# Editing a minibinder against a Hyphomicrobiales GxxExxY protein

The target is a GxxExxY protein from Hyphomicrobiales, or possibly one domain of it. Its site combines a helix bearing hydrophobic and charged side chains with a loop rich in proline and methionine.

Target sequence: MSEVQDIIRLLQSRRFSLTNEKKLQAEIEVELTAFGIEHEREYRLGAGSIIDFLVKDSIGAEIKLKGSKLNIFRQVERYTGFDEIKRLILVTNVPMGMPPLVNGKPVYVVNLAKAWL

Starting binder, 84 residues: NNEDEEKENREFINEVMGLALRVAKKLREKVRKGEMTLDELLKMVEESLNRLLTPEDSPEFVREFLKKIEEVKDKIREMIKKDQ

The two are predicted to dock like this:
């Protein structure tokens, strides 16, 4: 089972608060720590870009609970442009998809709103 | 408002289609070398773009998105045809 799939399964197995991005980030950090998953918060990628999580030094994770498809897509494009990001997880409640590769990097969409249907 | 949403949708579609064209341009050499067929490239691009559509998308957005996919496929065909 890939490292990315383990993270996705963890995110989908929990009921997170979806009303506040900072609260959701904190809740996700608690779960990553509890499961012994190495991560850094608010990781600086350079050029003014900061990603919410860099997991196991290669998997970016960004939380977006608000925003247009356009703005979210532009953020994904920006993050996948950095060499540190080998794969990207978009954690969101916005109904949108992504191509499987952006800048040659696998991108995964985890929509937490659908976990509550 | 409705006009702001329509503008953002148009910009989103244009940026996504631009990404699709950039990917096709990077794969152009593989098609020239015979490592990938034109049909394989078109299928890959279309499948990748279709993954952006969700059940929540309005019928109007879906129609415009699908129309733009066909336009991108035509541009790819023309690009590859020039290599022949």
């Amino acid at each position: 089972m890939s490292e990315v799939q383990d993270i996705i399964r963890l995110l989908q197995s929990r009921r997170f608060s979806l009303t506040n991005e900072k609260k959701l980030q904190a809740e996700i950090e608690v779960e990553l720590t509890a499961f012994g998953i190495e991560h850094e918060r608010e990781y600086r990628l350079g050029a003014g870009s900061i990603i919410d999580f860099l997991v196991k030094d290669s998997i970016g994770a960004e939380i977006k609970l608000k925003g247009s498809k356009l703005n979210i897509f532009r953020q994904v494009e920006r993050y996948t442009g950095f060499d540190e990001i080998k794969r990207l997880i978009l954690v969101t409640n916005v109904p949108m998809g992504m191509p499987p590769l952006v800048n040659g990097k696998p991108v995964y969409v985890v929509n937490l709103a659908k976990a509550w249907l | 408002n409705n006009e702001d949403e329509e503008k953002e949708n148009r910009e989103f579609i244009n940026e996504v289609m631009g990404l699709a064209l950039r990917v096709a341009k990077k794969l152009r050499e593989k098609v020239r070398k015979g490592e990938m067929t034109l049909d394989e490239l078109l299928k890959m691009v279309e499948e990748s773009l279709n993954r952006l559509l969700t059940p929540e998308d309005s019928p109007e957005f879906v129609r415009e998105f699908l129309k733009k996919i066909e336009e991108v496929k035509d541009k790819i065909r023309e690009m590859i045809k020039k290599d022949q």

All structures and binding effects described here are computed rather than measured. Each step edits the parent, meaning the best design so far.

## Step 1: Asp57Gln

Binder loop residue Asp57 forms a salt bridge with target Lys69. Relative to the parent, Asp57Gln is predicted to bind far worse. The variant cannot be placed reliably on the target, suggesting that the charge pair helps anchor it.

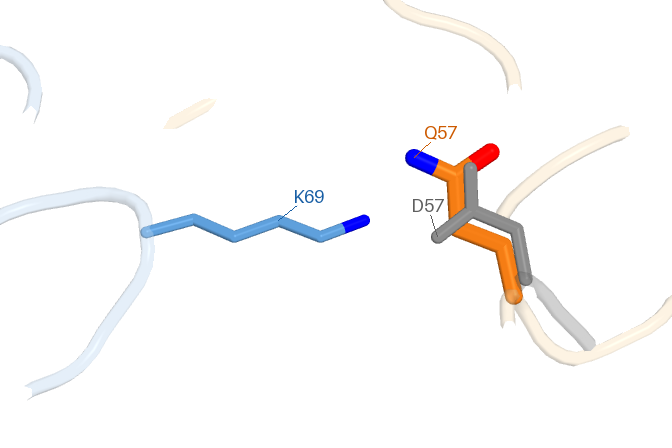
Asp57Gln overlaid on the parent's pose near target Lys69, with the old side chain gray, the new one orange and the target blue. Only one of the repeated predictions is pictured each time, with dashes for its possible hydrogen bonds; the text follows the consensus of the predictions, so the two can differ.

## Step 2: Glu15Phe+Asp57Leu

Glu15, in binder helix 1, touches target Leu70 and pairs with Arg74, close to the like-charged Glu77; Asp57 pairs with target Lys69. Benchmarked against the parent, this variant ranks far lower for predicted binding. No dependable arrangement emerges. Losing Asp57 again may suffice to explain this, so Phe15 cannot be judged.

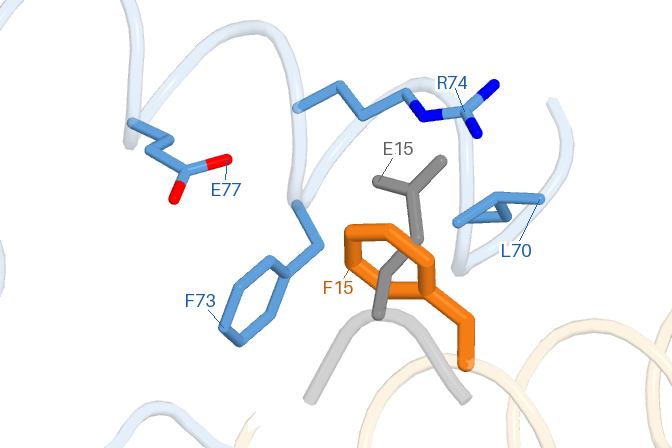
Glu15Phe with target Leu70, Phe73, Arg74 and Glu77.

## Step 3: Glu15Asp+Phe61Tyr

These edits shorten the acid paired with target Arg74 and add a hydroxyl to Phe61, which grazes target Lys69 from binder helix 3. For predicted binding, the pair is strongly detrimental. The binder's placement becomes uncertain, leaving no contacts to explain why.

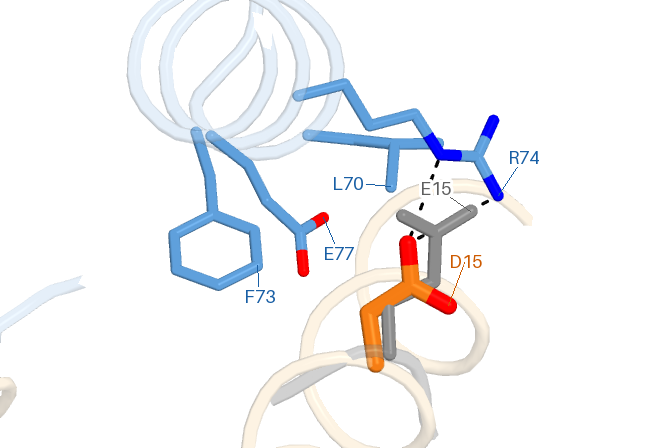
Glu15Asp with target Leu70, Phe73, Arg74 and Glu77.

## Step 4: Leu52Ile

Leu52, in binder helix 2, rests against target Gly97, Met98 and Pro99. Relative to the parent, Leu52Ile is predicted to bind better, and it is carried forward. Isoleucine keeps those contacts and adds a backbone-to-backbone hydrogen bond with Gly97. Branching nearer the main chain may seat it better against the loop.

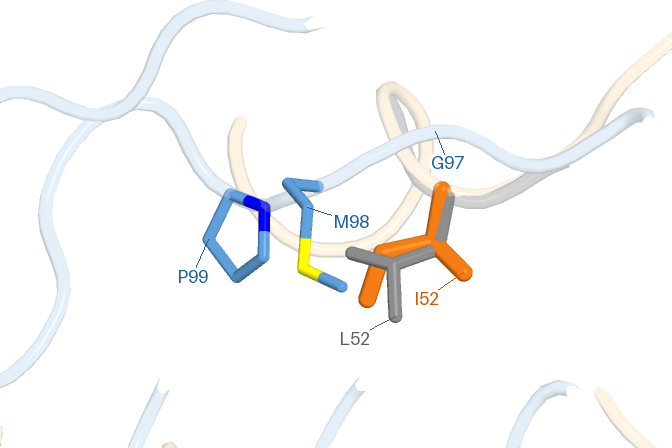
Leu52Ile with target Gly97, Met98 and Pro99.

## Step 5: Glu8Ala

Binder Glu8 hydrogen-bonds to target Ser68 and touches Leu70. Against the parent, the alanine variant ranks lower for predicted binding. Ala8 makes no lasting contact, presumably because a methyl group has neither the reach nor the polarity.

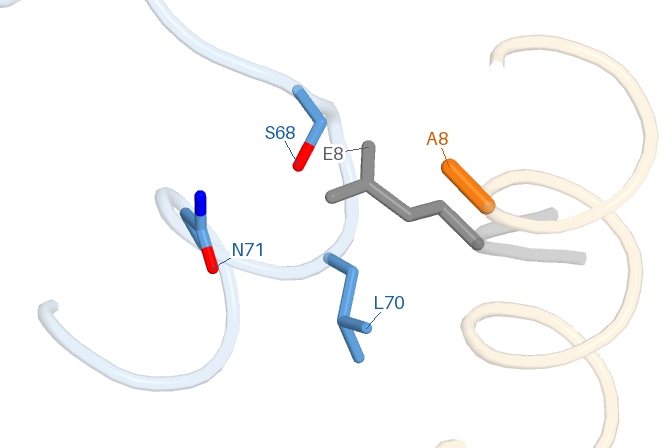
Glu8Ala with target Ser68, Leu70 and Asn71.

## Step 6: Arg51Trp+Phe61Tyr

Arg51, in binder helix 2, lies against target Pro100, while Phe61 skims target Lys69. For binding, the combination is predicted to be detrimental.

Trp51 instead meets target Phe73, Gly97, Met98 and Pro99, and Tyr61 leans on Lys69. The binder loses its Pro100 contacts, the Ile52 backbone hydrogen bond and the salt bridge from Arg22 to target Glu77. Added bulk may shift the binder, though neither edit is isolated.

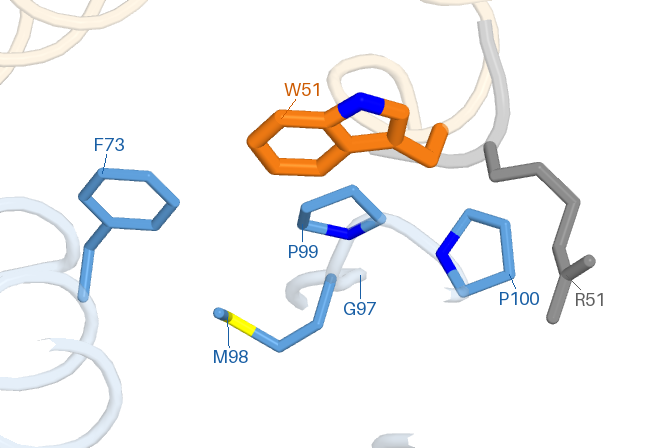
Arg51Trp with target Phe73 and Gly97 through Pro100.

## Step 7: Arg51Phe

Here the binder arginine against target Pro100 changes alone. Arg51Phe is expected to bind about as well as the parent and is not kept. Phenylalanine also touches Pro100, suggesting that a ring can replace arginine's hydrocarbon stem and that the charge matters little.

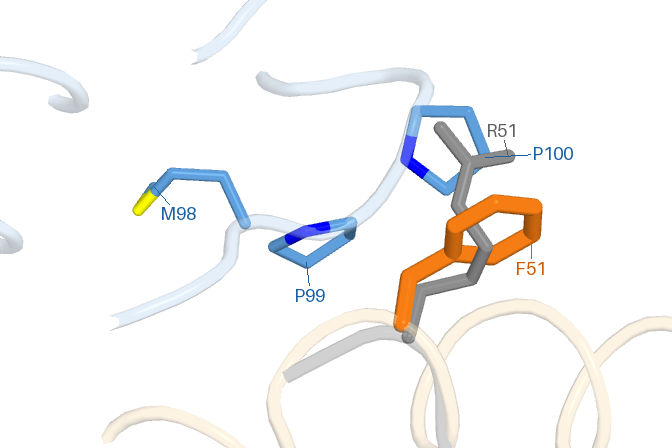
Arg51Phe with target Met98, Pro99 and Pro100.

## Step 8: Glu15Val

This edit removes the binder acid beside target Leu70, Arg74 and Glu77. The variant ranks about level with the parent for predicted binding and is not adopted. Val15 contacts target Leu70 and Phe73. Nonpolar contact and relief from Glu77 repulsion may offset the lost Arg74 salt bridge.

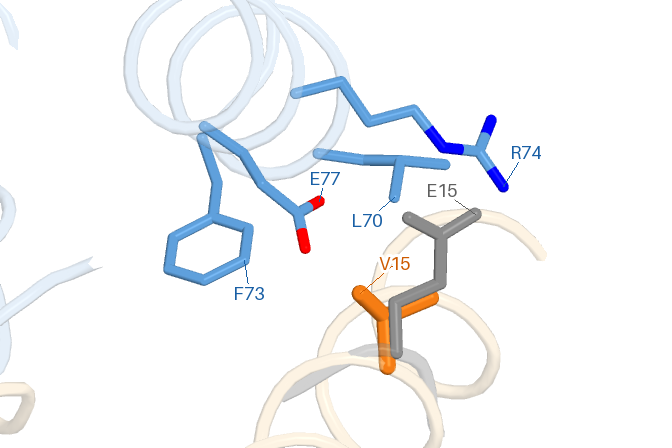
Glu15Val with target Leu70, Phe73, Arg74 and Glu77.

## Step 9: Glu11Lys+Glu15Tyr

Both glutamates in binder helix 1 touch target Leu70, and Glu15 also pairs with Arg74. For predicted binding, the edits are beneficial, and both join Ile52 in the parent.

Lys11 still touches Leu70. Tyr15 lies against target Leu70, Phe73 and Arg74 and hydrogen-bonds to Glu77, while binder Ile52 gains contact with Phe73. Tyrosine plausibly suits this mixed surface by covering nonpolar atoms and turning a repulsion into a hydrogen bond, but Lys11 may also contribute.

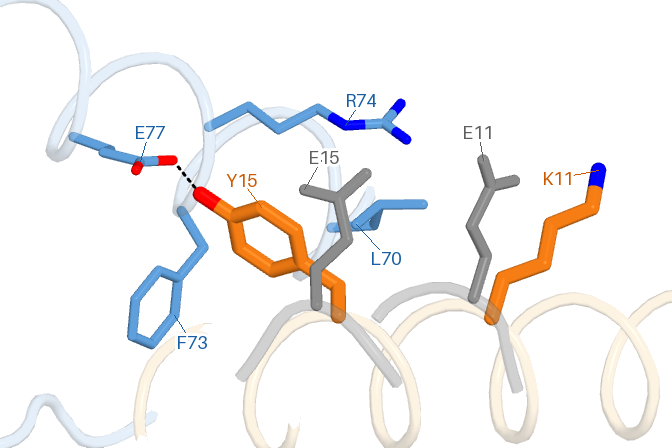
Glu11Lys+Glu15Tyr with target Leu70, Phe73, Arg74 and Glu77.

## Step 10: Thr54Arg

Binder loop residue Thr54 contacts target Met96. Relative to the parent, Thr54Arg is predicted to bind far worse. Arginine reaches Gly97 as well as Met96, but brings its positive charge near target Lys114. That repulsion likely outweighs the added contact.

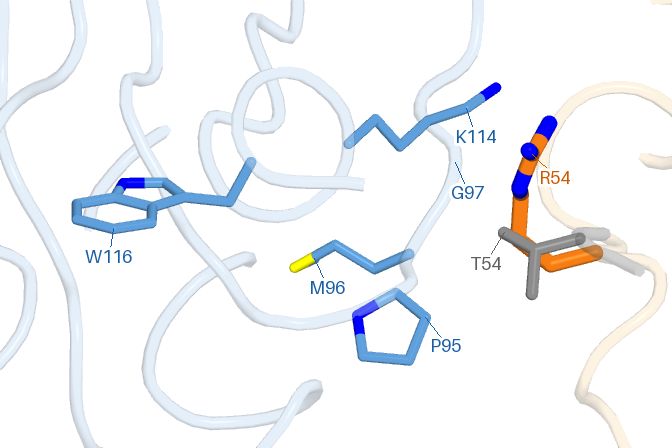
Thr54Arg with target Pro95, Met96, Gly97, Lys114 and Trp116.

## Step 11: Lys26Asn

Lys26, in binder helix 1, only brushes target Asn103. The asparagine variant ranks about equally with the parent for predicted binding and is set aside. Asn26 has no persistent contact, which fits a peripheral position with little to lose.

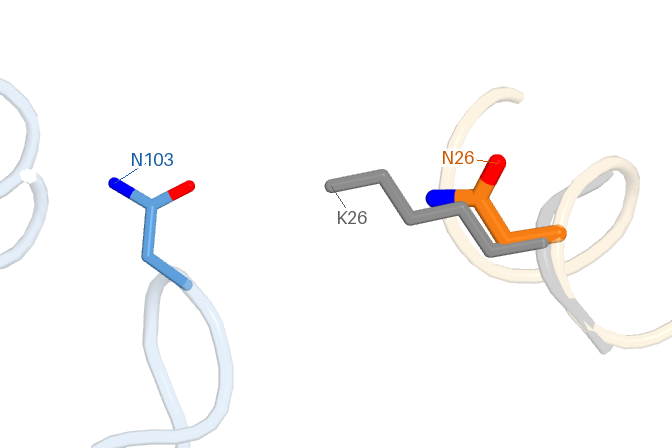
Lys26Asn with target Asn103.

## Step 12: Ser48Met

Ser48, in binder helix 2, makes marginal contact with target Pro99 and Pro100. For modelled binding, Ser48Met is detrimental. Methionine settles against Pro99, so the contacts alone do not explain the decline.

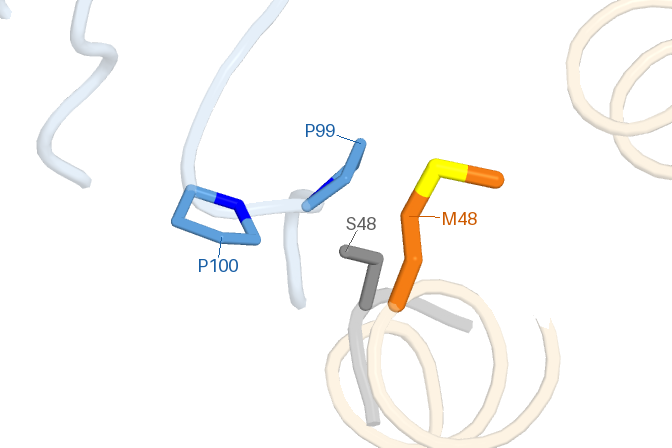
Ser48Met with target Pro99 and Pro100.

## Step 13: Ile52Tyr

Binder Ile52 touches target Phe73, Met98 and Pro99 and shares a backbone hydrogen bond with Gly97. Ile52Tyr is expected to bind worse than the parent. Tyrosine keeps all but the Met98 contact. Some contacts appear elsewhere, but binder Val16 leaves target Phe73 and binder Arg22 loses its salt bridge. The ring may be too large to fit without displacing helix 1.

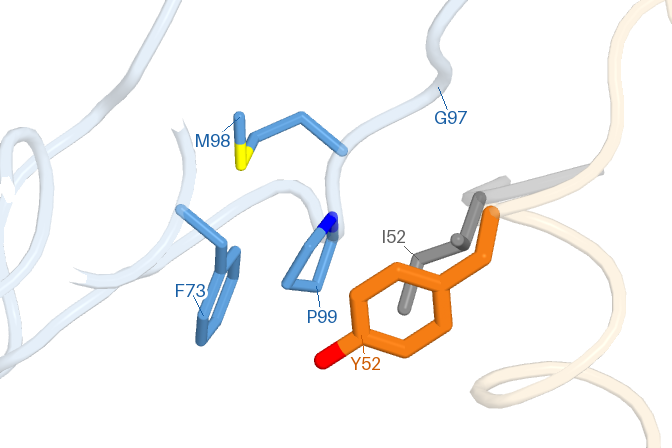
Ile52Tyr with target Phe73, Gly97, Met98 and Pro99.

## Step 14: Glu8His+Phe12Val

Binder Glu8 hydrogen-bonds to target Ser68, and Phe12 in helix 1 spans target Lys69, Leu70 and Phe73. Benchmarked against the parent, the variant ranks lower for predicted binding.

His8 touches Ser68 and Leu70 without the hydrogen bond. Val12 retains phenylalanine's partners, but binder Leu19 loses Phe73. The missing bond, the smaller hydrophobic surface or both could be responsible.

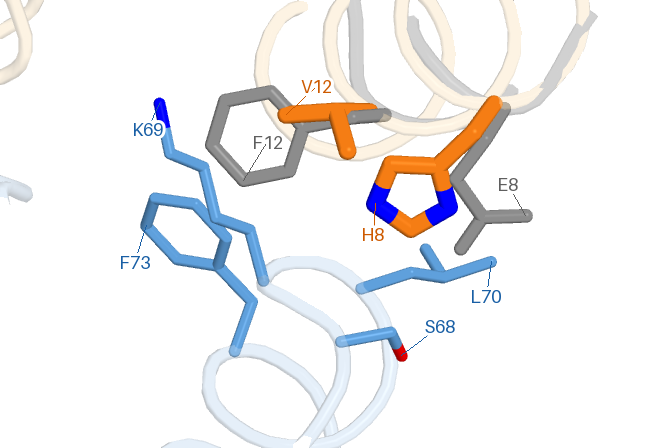
Glu8His+Phe12Val with target Ser68, Lys69, Leu70 and Phe73.

## Step 15: Ile52Glu+Phe61Glu

Binder Ile52 sits against target Phe73 and the loop from Gly97 to Pro99, while Phe61 just reaches target Lys69. For predicted binding, these edits are strongly detrimental. No reliable complex results. Burying a charge at position 52 is likely costly, and replacing Phe61 might disturb the binder's own fold.

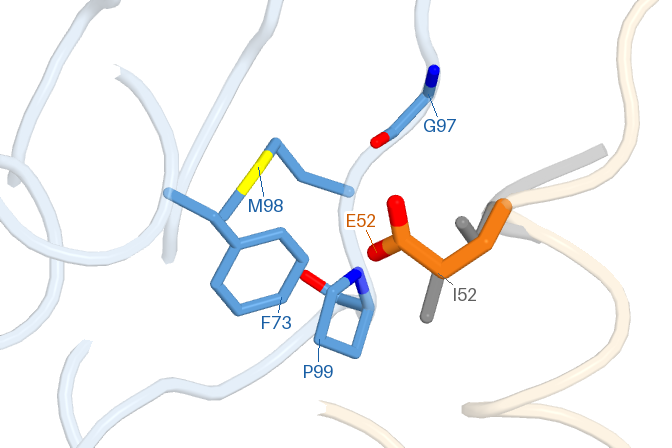
Ile52Glu overlaid on the parent's pose, with target Phe73, Gly97, Met98 and Pro99.

## Step 16: Leu19Trp

Leu19, in binder helix 1, contacts target Phe73 and Glu77. Relative to the parent, Leu19Trp is predicted to bind better, and it is carried forward.

Trp19 touches target Phe73 and Pro99, so its broad ring may help by bridging the site's helix and loop. Binder Phe12 gains target Met96, Ile52 trades Phe73 for packing against Gly97, and Lys11 leaves Leu70.

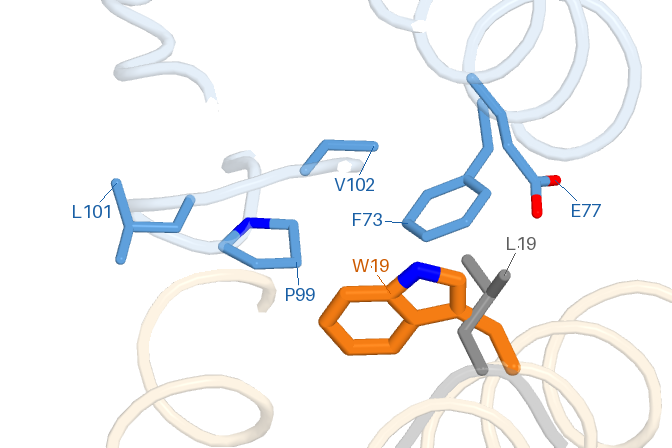
Leu19Trp with target Phe73, Glu77, Pro99, Leu101 and Val102.

## Step 17: Val16Trp+Arg51Met

Val16, in binder helix 1, touches target Phe73, and Arg51 rests on target Pro100. Against the parent, this variant ranks far lower for predicted binding.

Trp16 reaches Phe73 and Pro99, while Met51 keeps Pro100 and forms a backbone hydrogen bond with target Met98. Despite other new hydrogen bonds, binder Trp19 loses Phe73, Phe12 loses Met96 and Ile52 loses its bond to Gly97. The two tryptophans may compete for one surface, although Met51 could share the blame.

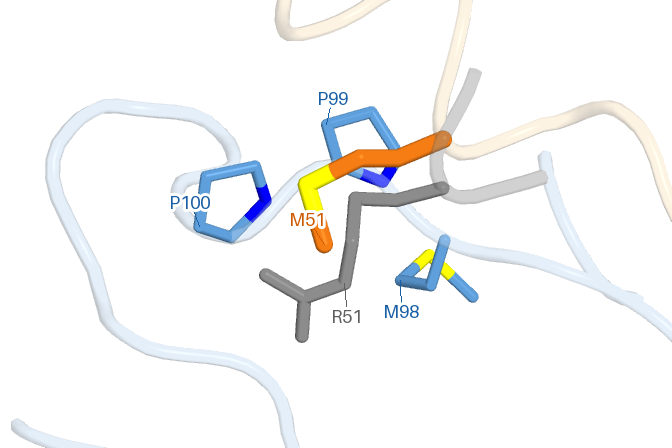
Arg51Met with target Met98, Pro99 and Pro100.

## Step 18: Arg22Lys

Arg22, in binder helix 1, forms a salt bridge with target Glu77. For predicted binding, Arg22Lys is roughly neutral, and the parent stays. Lys22 holds no stable contact, suggesting that this bridge contributes little.

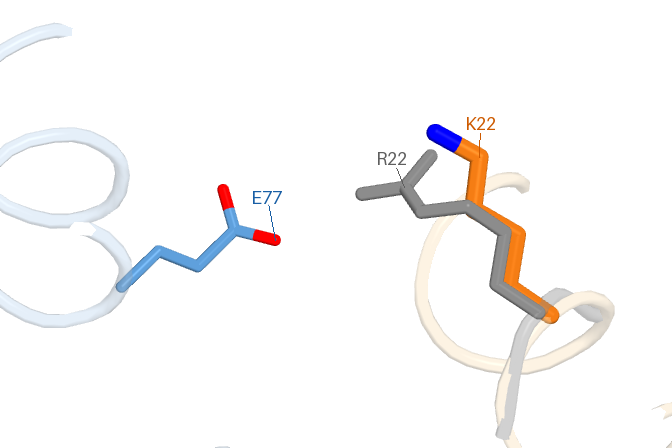
Arg22Lys with target Glu77.

## Glu11Lys+Glu15Tyr+Leu19Trp+Leu52Ile

The best design carries these four edits. It ranks far above the start for predicted binding, and its interface is modelled with confidence.

Final sequence: NNEDEEKENRKFINYVMGWALRVAKKLREKVRKGEMTLDELLKMVEESLNRILTPEDSPEFVREFLKKIEEVKDKIREMIKKDQ

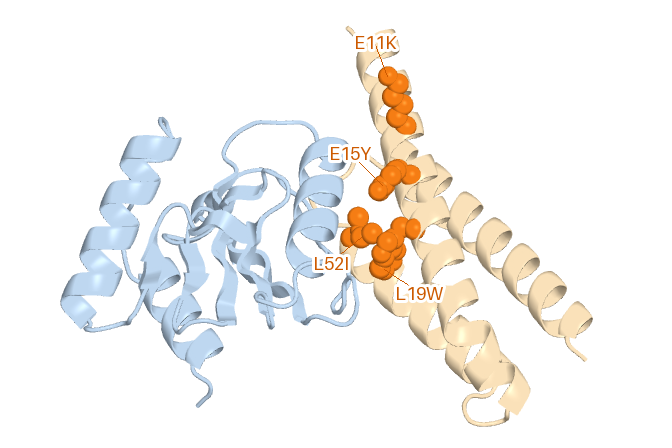
The final complex, with the target pale blue, the binder pale orange and the side chains that differ from the start as orange spheres.

## What the target wants

The predictions favor a hydrophobic face on binder helix 1 around target Phe73. It comprises Phe12, a compact Val16, a tyrosine at 15 whose hydroxyl can meet target Glu77, and a tryptophan at 19 reaching target Pro99. On helix 2, they favor isoleucine at 52, with its backbone bonded to target Gly97.

Around this core, they favor keeping binder Asp57 for target Lys69 and binder Glu8 for target Ser68. Binder positions 22, 26 and 51 appear more permissive, accepting lysine, asparagine and phenylalanine respectively.

They disfavor a positive charge at binder position 54 near target Lys114, methionine at 48 and tyrosine at 52. Tryptophan at 16 or 51 and acids at 52 and 61 also look risky, though that evidence comes only from paired edits.